The target is the coenzyme Q-binding protein COQ10 START domain-containing protein from Gammaproteobacteria.

Target sequence: MEVFYKVCFTCSGGRCFYQSINSFFSESFKLTKKIVKEVVVNHSRSEVLNLIFAYENYSLFIPGCISSTKKEISKSKTQGKLVFSFLNKNYIFESLNQEIEDGLKMDQVSGPFKSFRSFWRVTSANNKTLINFTAEFDTNYVLGLIATDKRINSVADKIIAAFLARLS

Starting binder sequence: SLRLRLSGQRVELLFRITREGGRWKVVGAAIRTDPDTGEESLLLAETFYYSASMSVEDVARAAVAEMRRLLQ

The two are predicted to dock like this:
């Protein structure tokens, strides 16, 4: 059983004033997090896949991505290293990535999560391109506390928006 | 001091309180929001342990006090 407390305050002139104190009890406050995002674009499927596969370029346009590199392991298998900023702290994420016909699979091999896997799926329908991104990850106690659902979804939305802007 | 640097700042304390090994385990974090930009920053994260004889409300109160002391 877990209990969570949130306390907000503002400091002025050497004094701190509480603005809100909230306690909530969540049996379902899980270390496991899930993201599902889906967008439709007018760009071709190959244009979208090329952008997704070139993740060594993510630091050029993904907000919070400080560095990104890609090392070829074998045909369609690559090793990635991304450095992300979250709450002004840097996290190194190393992954094993699989480029497949309709997407990219990315699995953490070293990083801030207990486990992390994601999948980009890019399909065509009715002269449009459908982009589906899913991620599932487990956090440690500290990361699970600060990476709230609100913050996680905000980060995911900014990443998707950055992809859309880069395609234009 | 840290208090002067926090003047006008909004600070959010978050705590996860669980039972572990016959004690209360508290994982706490302090997050600052810049009033001009809205940028959030992790100031510190700490783990505390408290006697199982304390109520969870007393544990939370003690953890708040300790985090405030560390932010000084």
């Amino acid at each position: 059983m877990e209990v969570f407390y949130k306390v907000c305050f503002t400091c002025s002139g050497g004094r701190c004033f509480y603005q809100s104190i909230n306690s909530f009890f969540s049996e379902s406050f899980k270390l496991t997090k899930k993201i599902v995002k889906e967008v439709v674009v007018n760009h071709s499927r190959s244009e979208v896949l090329n952008l997704i596969f070139a993740y060594e370029n993510y630091s050029l346009f993904i907000p919070g991505c400080i560095s990104s590199t890609k090392k070829e392991i074998s045909k369609s298998k690559t090793q990635g290293k991304l450095v992300f900023s979250f709450l002004n702290k840097n996290y190194i994420f190393e992954s094993l990535n699989q480029e497949i016909e309709d997407g990219l699979k990315m699995d953490q091999v070293s990083g801030p999560f207990k486990s992390f896997r994601s999948f980009w799926r890019v399909t065509s329908a009715n002269n449009k391109t459908l982009i589906n991104f899913t991620a599932e990850f487990d956090t440690n106690y500290v990361l699970g506390l600060i990476a709230t659902d609100k913050r996680i979804n905000s980060v995911a939305d900014k990443i998707i928006a950055a992809f859309l802007a880069r395609l234009s | 001091s840290l208090r002067l640097r926090l003047s006008g700042q909004r600070v959010e304390l978050l705590f996860r309180i669980t039972r572990e090994g016959g004690r209360w385990k508290v994982v706490g974090a302090a997050i600052r929001t810049d009033p001009d930009t809205g940028e959030e920053s992790l100031l510190l994260a700490e783990t505390f342990y408290y006697s199982a004889s304390m109520s969870v409300e007393d544990v939370a109160r003690a953890a708040v006090a300790e985090m405030r002391r560390l932010l000084q």

All structures and effects described here come from computation, and none has been measured in an experiment.

## Mutant 1: R3G+S7I

In the binder's first helix, R3 hydrogen-bonds to the backbone of target G14, while the loop residue S7 brushes target C11, S12 and G13. Changing both is predicted to be tolerated, with no gain, so the starting design remains the current lead. G3 and I7 make only faint contacts. New interactions elsewhere, including a salt bridge from binder E12 to target K6, may offset the lost hydrogen bond.

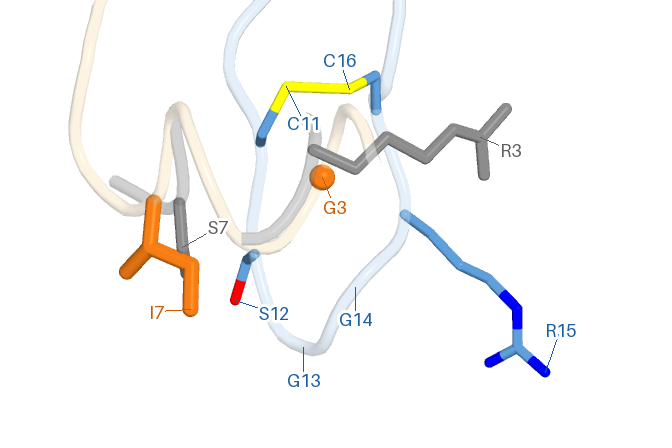
R3G+S7I near target C11 to C16, with old side chains in gray, new ones in orange and target residues in blue. These views use one predicted model apiece and draw its polar contacts as dashes; the text follows the consensus of the predictions, so the two can differ.

## Mutant 2: R16H+K25R

R16, on the binder's first strand, forms a salt bridge with target E2 and lies against F4, F29 and Y141. K25, on its second strand, grazes target Y141. The mutant is expected to be a stronger binder and becomes the current lead. H16 gives up the salt bridge but still meets target E2, F29 and Y141, and R25 touches Y141 lightly. A compact ring may suit this aromatic patch, though either change could be responsible.

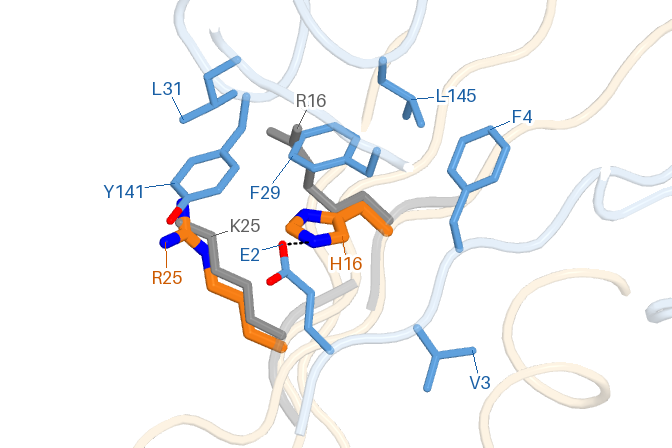
R16H+K25R beside target E2, F4, F29 and Y141.

## Mutant 3: L14F+G28Q

Binder L14, on the first strand, rests against target K6 and L145, and G28, on the second, just reaches L145. Enlarging both is predicted to weaken binding. F14 adds contact with target F4, and Q28 adds little, while binder E12 loses its salt bridge to target R151. The extra bulk may disturb neighboring contacts.

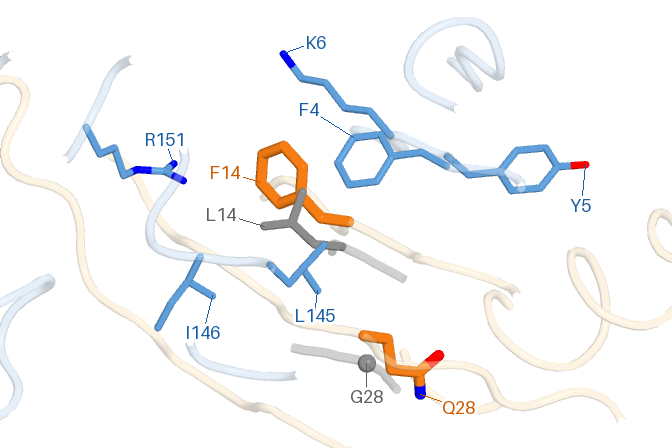
L14F+G28Q with target F4, K6, L145 and R151.

## Mutant 4: L14D+T18A

L14 again gives up its place against target K6 and L145, this time together with T18, which contacts target E2 farther along the strand. The pair is predicted to be advantageous, and both changes enter the current lead. D14 and A18 touch the target only lightly, but binder L42 settles against target L87, and binder R68 bonds to the backbone of target C16. An acid may suit the positive surroundings of target K6 and R151, although D14 forms no salt bridge.

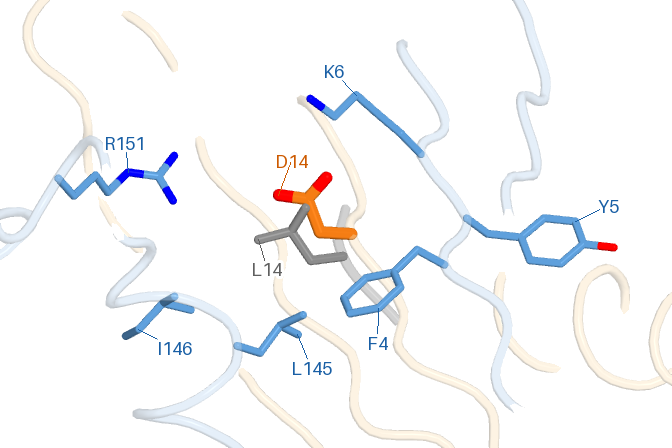
L14D among target Y5, K6, L145 and R151.

## Mutant 5: R10L+F15R

On the first strand, R10 leans on target C8, and F15 holds target Y5 through both side-chain contact and a backbone hydrogen bond. This mutant is expected to be a much weaker binder. L10 has no stable contact, R15 only skims the target, and the binder shifts, losing its backbone bonds to target C11. A likely cause is the placement of a charge where an aromatic ring supported the paired strands.

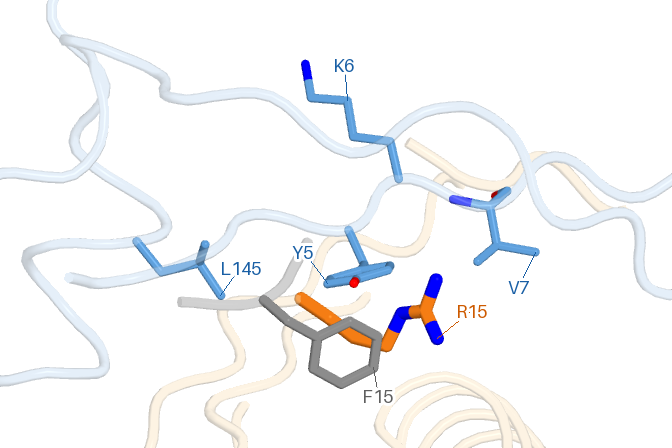
F15R near target Y5, V7 and L145.

## Mutant 6: R25K+E57D

In the current lead, R25 lies along target Y141 and hydrogen-bonds to it, while E57, in the second helix, grazes target Y5. These conservative changes are expected to hurt. D57 gains a hydrogen bond to Y5, but K25 keeps little hold on Y141. Arginine's flat guanidinium group may engage a tyrosine better than lysine's amine does.

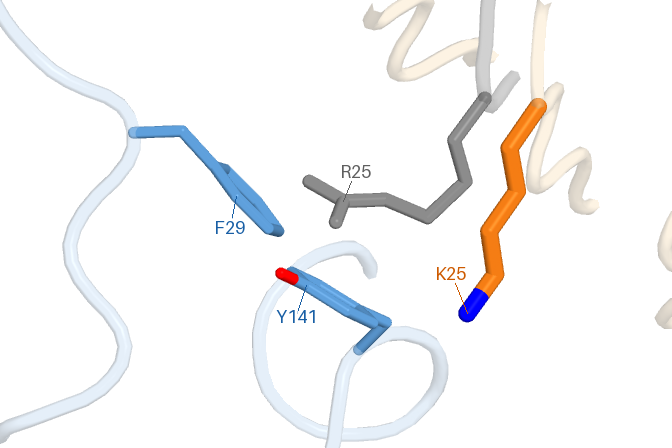
R25K next to target F29 and Y141.

## Mutant 7: A18D+A60S

Binder A18 sits at the fringe of target M1 and E2, and A60, in the second helix, nestles against target Y5. The mutant is inferior by the score. D18 brings its negative charge close to target E2, S60 leaves Y5, and the binder slips out of its backbone pairing with target C11. Both charge repulsion and the loss of a small nonpolar contact are plausible causes.

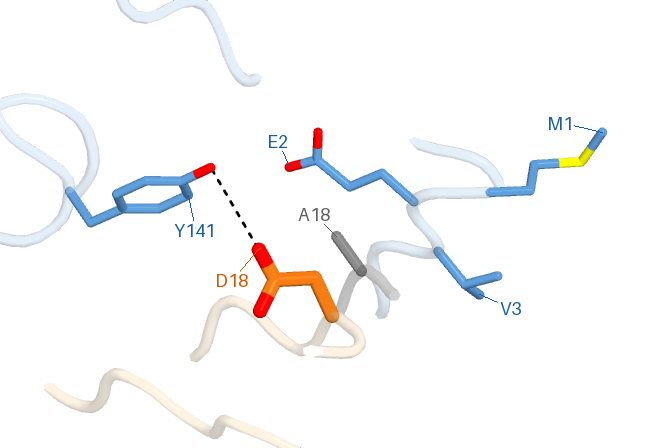
A18D beside target M1, E2 and V3.

## Mutant 8: G8A+I31K

G8 begins the first strand with a backbone hydrogen bond to target C11. I31, on the second strand, lightly contacts target L87, I146 and R151. Replacing them is predicted to be severely damaging. A8 presses against target T10, C11 and S12 without that bond, and K31 lands near the positive target residues K6 and R151. The added methyl may hinder strand pairing, while the lysine probably meets repulsion.

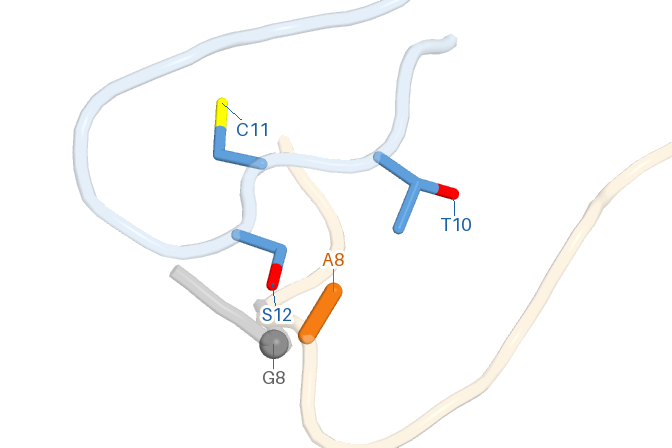
G8A against target T10, C11 and S12.

## Mutant 9: V27P+A29V

On the second strand, V27 covers target Y141, V142 and L145, and A29 just reaches L145 and I146. The changes are predicted to weaken binding. V29 fits more closely against target L145 and I146, but P27 retains only Y141. Proline lacks a backbone NH and may distort the strand, outweighing any benefit from the larger neighbor.

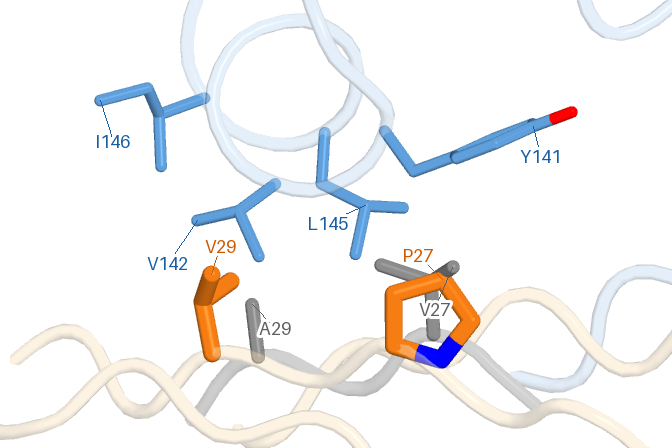
V27P+A29V facing target Y141, V142, L145 and I146.

## Mutant 10: L13D+R25N

Binder L13 pairs with the backbone of target V7 and rests its side chain on F9, while binder R25 holds target Y141. The result is expected to be a weaker binder. The binder moves, leaving D13 without a lasting contact and N25 hardly reaching Y141. Aspartate is probably a poor partner for a phenyl ring, and asparagine may be too short to replace arginine.

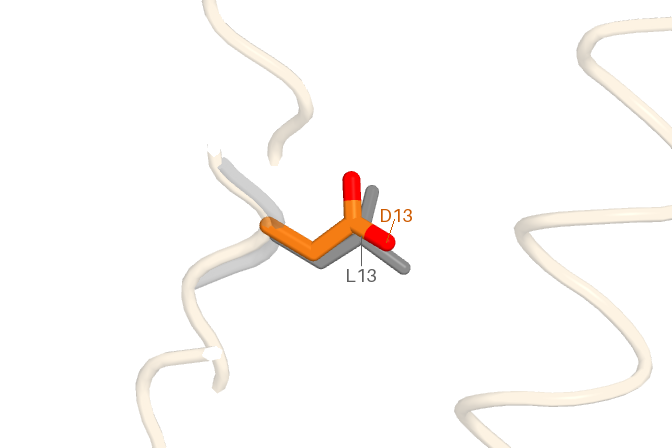
L13D, with the old binder laid onto the new pose and no target residue close enough to draw.

## Mutant 11: S7T+R25I

In the current lead, S7 hydrogen-bonds to the backbone of target G13, and R25 to target Y141. Branched side chains at both sites are expected to hurt. The binder adopts a different pose, with T7 grazing target R15 and I25 making no consistent contact. Losing the hold on Y141 may matter here too, although the accompanying change prevents a firm assignment.

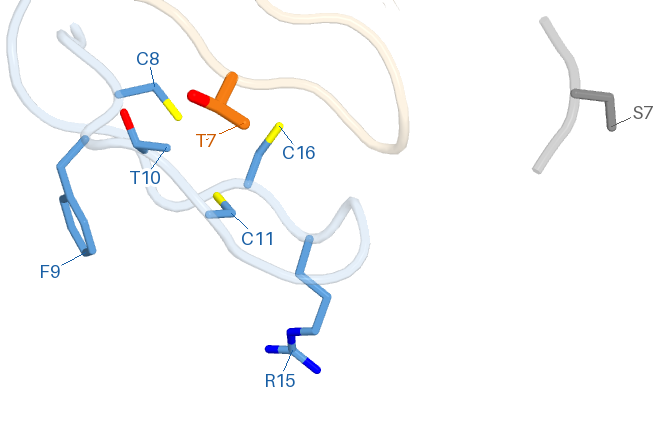
S7T near target C11, R15 and C16, with the old binder laid onto the new pose.

## Mutant 12: L6H+D14E

L6, in the first helix, lies against target C11, and D14 loosely borders target Y5, K6 and L145. The mutant is about equal by the score and is not carried forward. The longer E14 forms a salt bridge with target R151, but H6 leaves C11, and binder G8 loses its backbone bond there. The gain and losses may cancel.

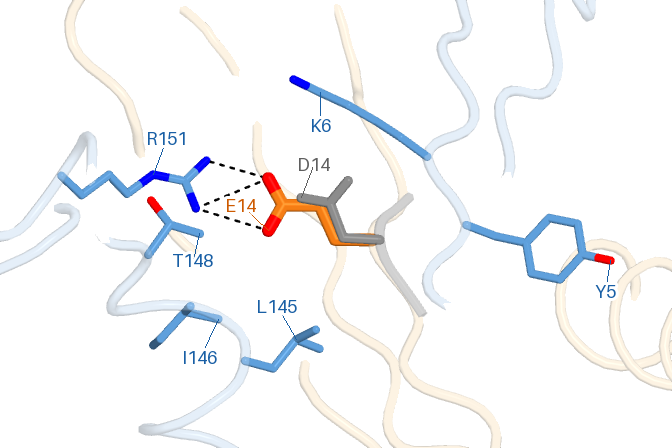
D14E with target K6, L145 and R151.

## Mutant 13: I17K+T47V

Binder I17 pairs with the backbone of target V3 and contacts Y5, while T47, on the third strand, brushes target V142. This pair is predicted to weaken binding greatly. V47 keeps the same light touch, but K17 finds no stable partner, and the binder shifts out of its pairing with target C11. A charged side chain probably fits poorly where isoleucine met the tyrosine ring.

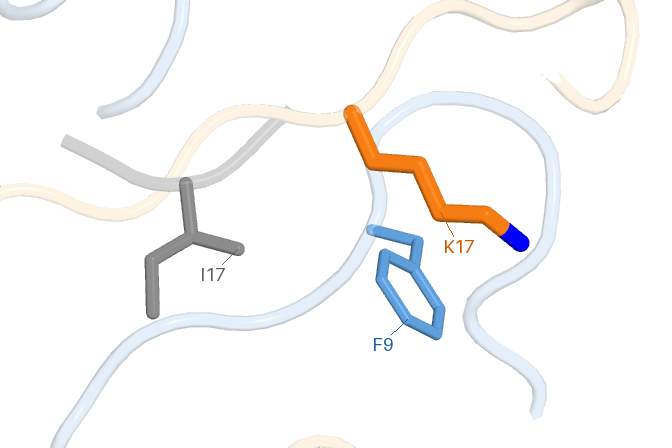
I17K and target F9, with the old binder laid onto the new pose.

## Mutant 14: S7R+R68E

Binder S7 and the second-helix residue R68 hydrogen-bond to the target backbone at G13 and C16, respectively. Changing them is predicted to be damaging. Neither R7 nor E68 keeps its bond, and strand pairing with target F9 and C11 also disappears. The original bonds may help secure this end of the interface, and glutamate cannot replace arginine as a hydrogen-bond donor.

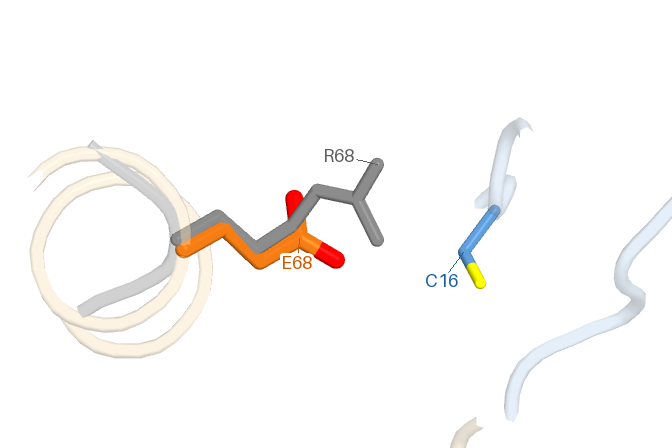
R68E by target C16, with the old binder laid onto the new pose.

## Mutant 15: E12A+E20P

On the first strand, E12 lies across target K6 and C8, and E20 hydrogen-bonds to target Y141. The mutant is inferior by the score. A12 loses touch with the target, P20 meets target E2, and the shifted binder loses its backbone bonds to C11. Removing an acid beside target K6 could be costly, as could placing proline in the strand.

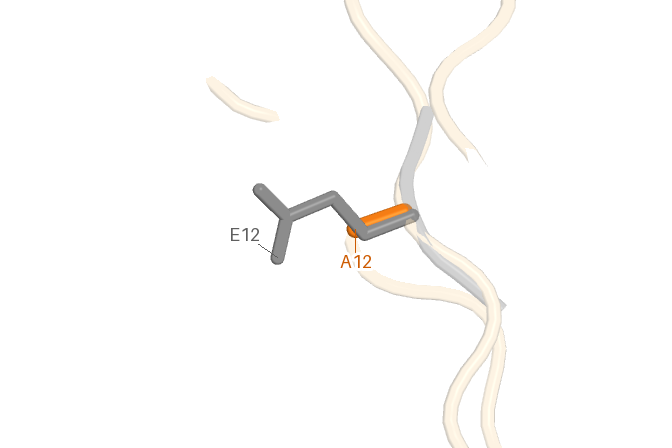
E12A, with the old binder laid onto the new pose and no target residue within drawing range.

## Mutant 16: Q9M+I17L

Binder Q9 and I17 form backbone hydrogen bonds with target C11 and V3, respectively, and I17 also touches Y5. The changes are predicted to be tolerated without improvement, so the current lead stays. M9 and L17 preserve both bonds, although the Y5 contact fades. Compared with lysine, leucine suggests that nonpolar character matters more than exact shape at position 17.

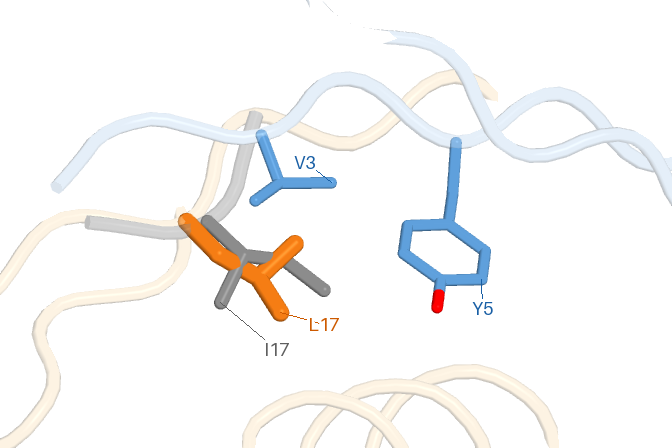
I17L alongside target V3 and Y5.

## Mutant 17: A18R+E20P

Binder A18 has only glancing contact with target M1 and E2, while E20 bonds to target Y141. The combination is expected to hurt. R18 gains a salt bridge to target E2, but P20 has no persistent contact. Both mutants containing P20 fare worse, which casts suspicion on proline without isolating it. A new salt bridge does not guarantee a better design.

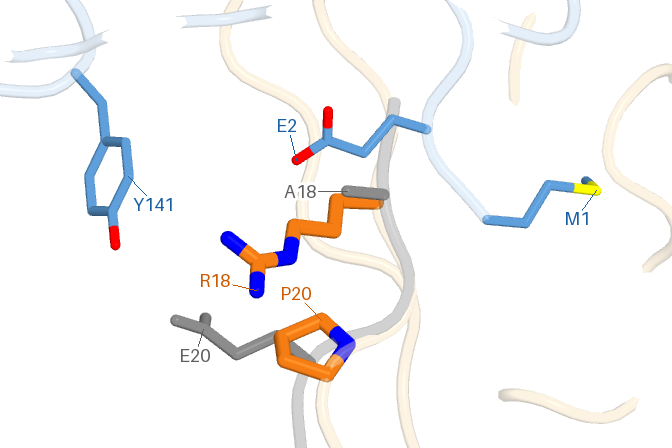
A18R+E20P near target M1, E2 and Y141.

## Mutant 18: L4R+E20D

L4, in the first helix, has no regular contact with the target, whereas E20 hydrogen-bonds to target Y141. The pair is predicted to strengthen binding and joins the current lead. Neither R4 nor D20 makes a stable contact, so the bond from position 20 appears dispensable. Elsewhere, binder E12 regains its salt bridge to target R151, and binder E57 and A60 meet target F24. The contacts do not explain how the changes produce these gains.

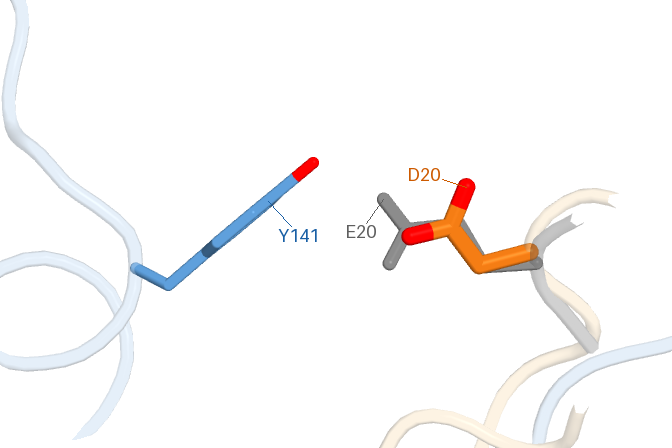
E20D and target Y141.

## The best design and what the target favors

The best design carries L4R+L14D+R16H+T18A+E20D+K25R and is expected to be a much stronger binder than the start, with a confidently predicted interface.

Final binder sequence: SLRRRLSGQRVELDFHIARDGGRWRVVGAAIRTDPDTGEESLLLAETFYYSASMSVEDVARAAVAEMRRLLQ

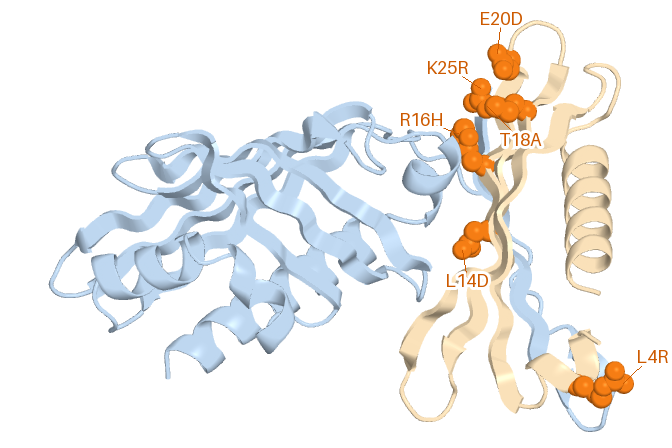
The final complex, with the target in pale blue, the binder in pale orange and side chains that differ from the start as orange spheres.

The predictions favor a binder whose first strand pairs with the target's: G8, V11, L13, F15, I17 and R19 bond to the backbones of target C11, F9, V7, Y5, V3 and M1, respectively. Along this binder strand, they favor glycine at 8, nonpolar side chains at 13, 15 and 17, and acids at 12 and 14 near target K6 and R151. Histidine at 16 and alanine at 18 accompany improvements near target E2.

Around that strand, the favored design holds target Y141 with binder R25 and covers the hydrophobic target residues V142, L145 and I146 with binder V27, L42 and A45. In the second helix, binder A60 and V64 give nonpolar contact to target Y5, and binder R68 hydrogen-bonds to target Y18.

Because the changes come in pairs, these individual preferences remain inferences. The predictions argue against charges at binder positions 13, 15 and 17, like charges facing target E2, K6 or R151, proline in the contacting strands, and extra bulk at binder positions 14 and 28 together.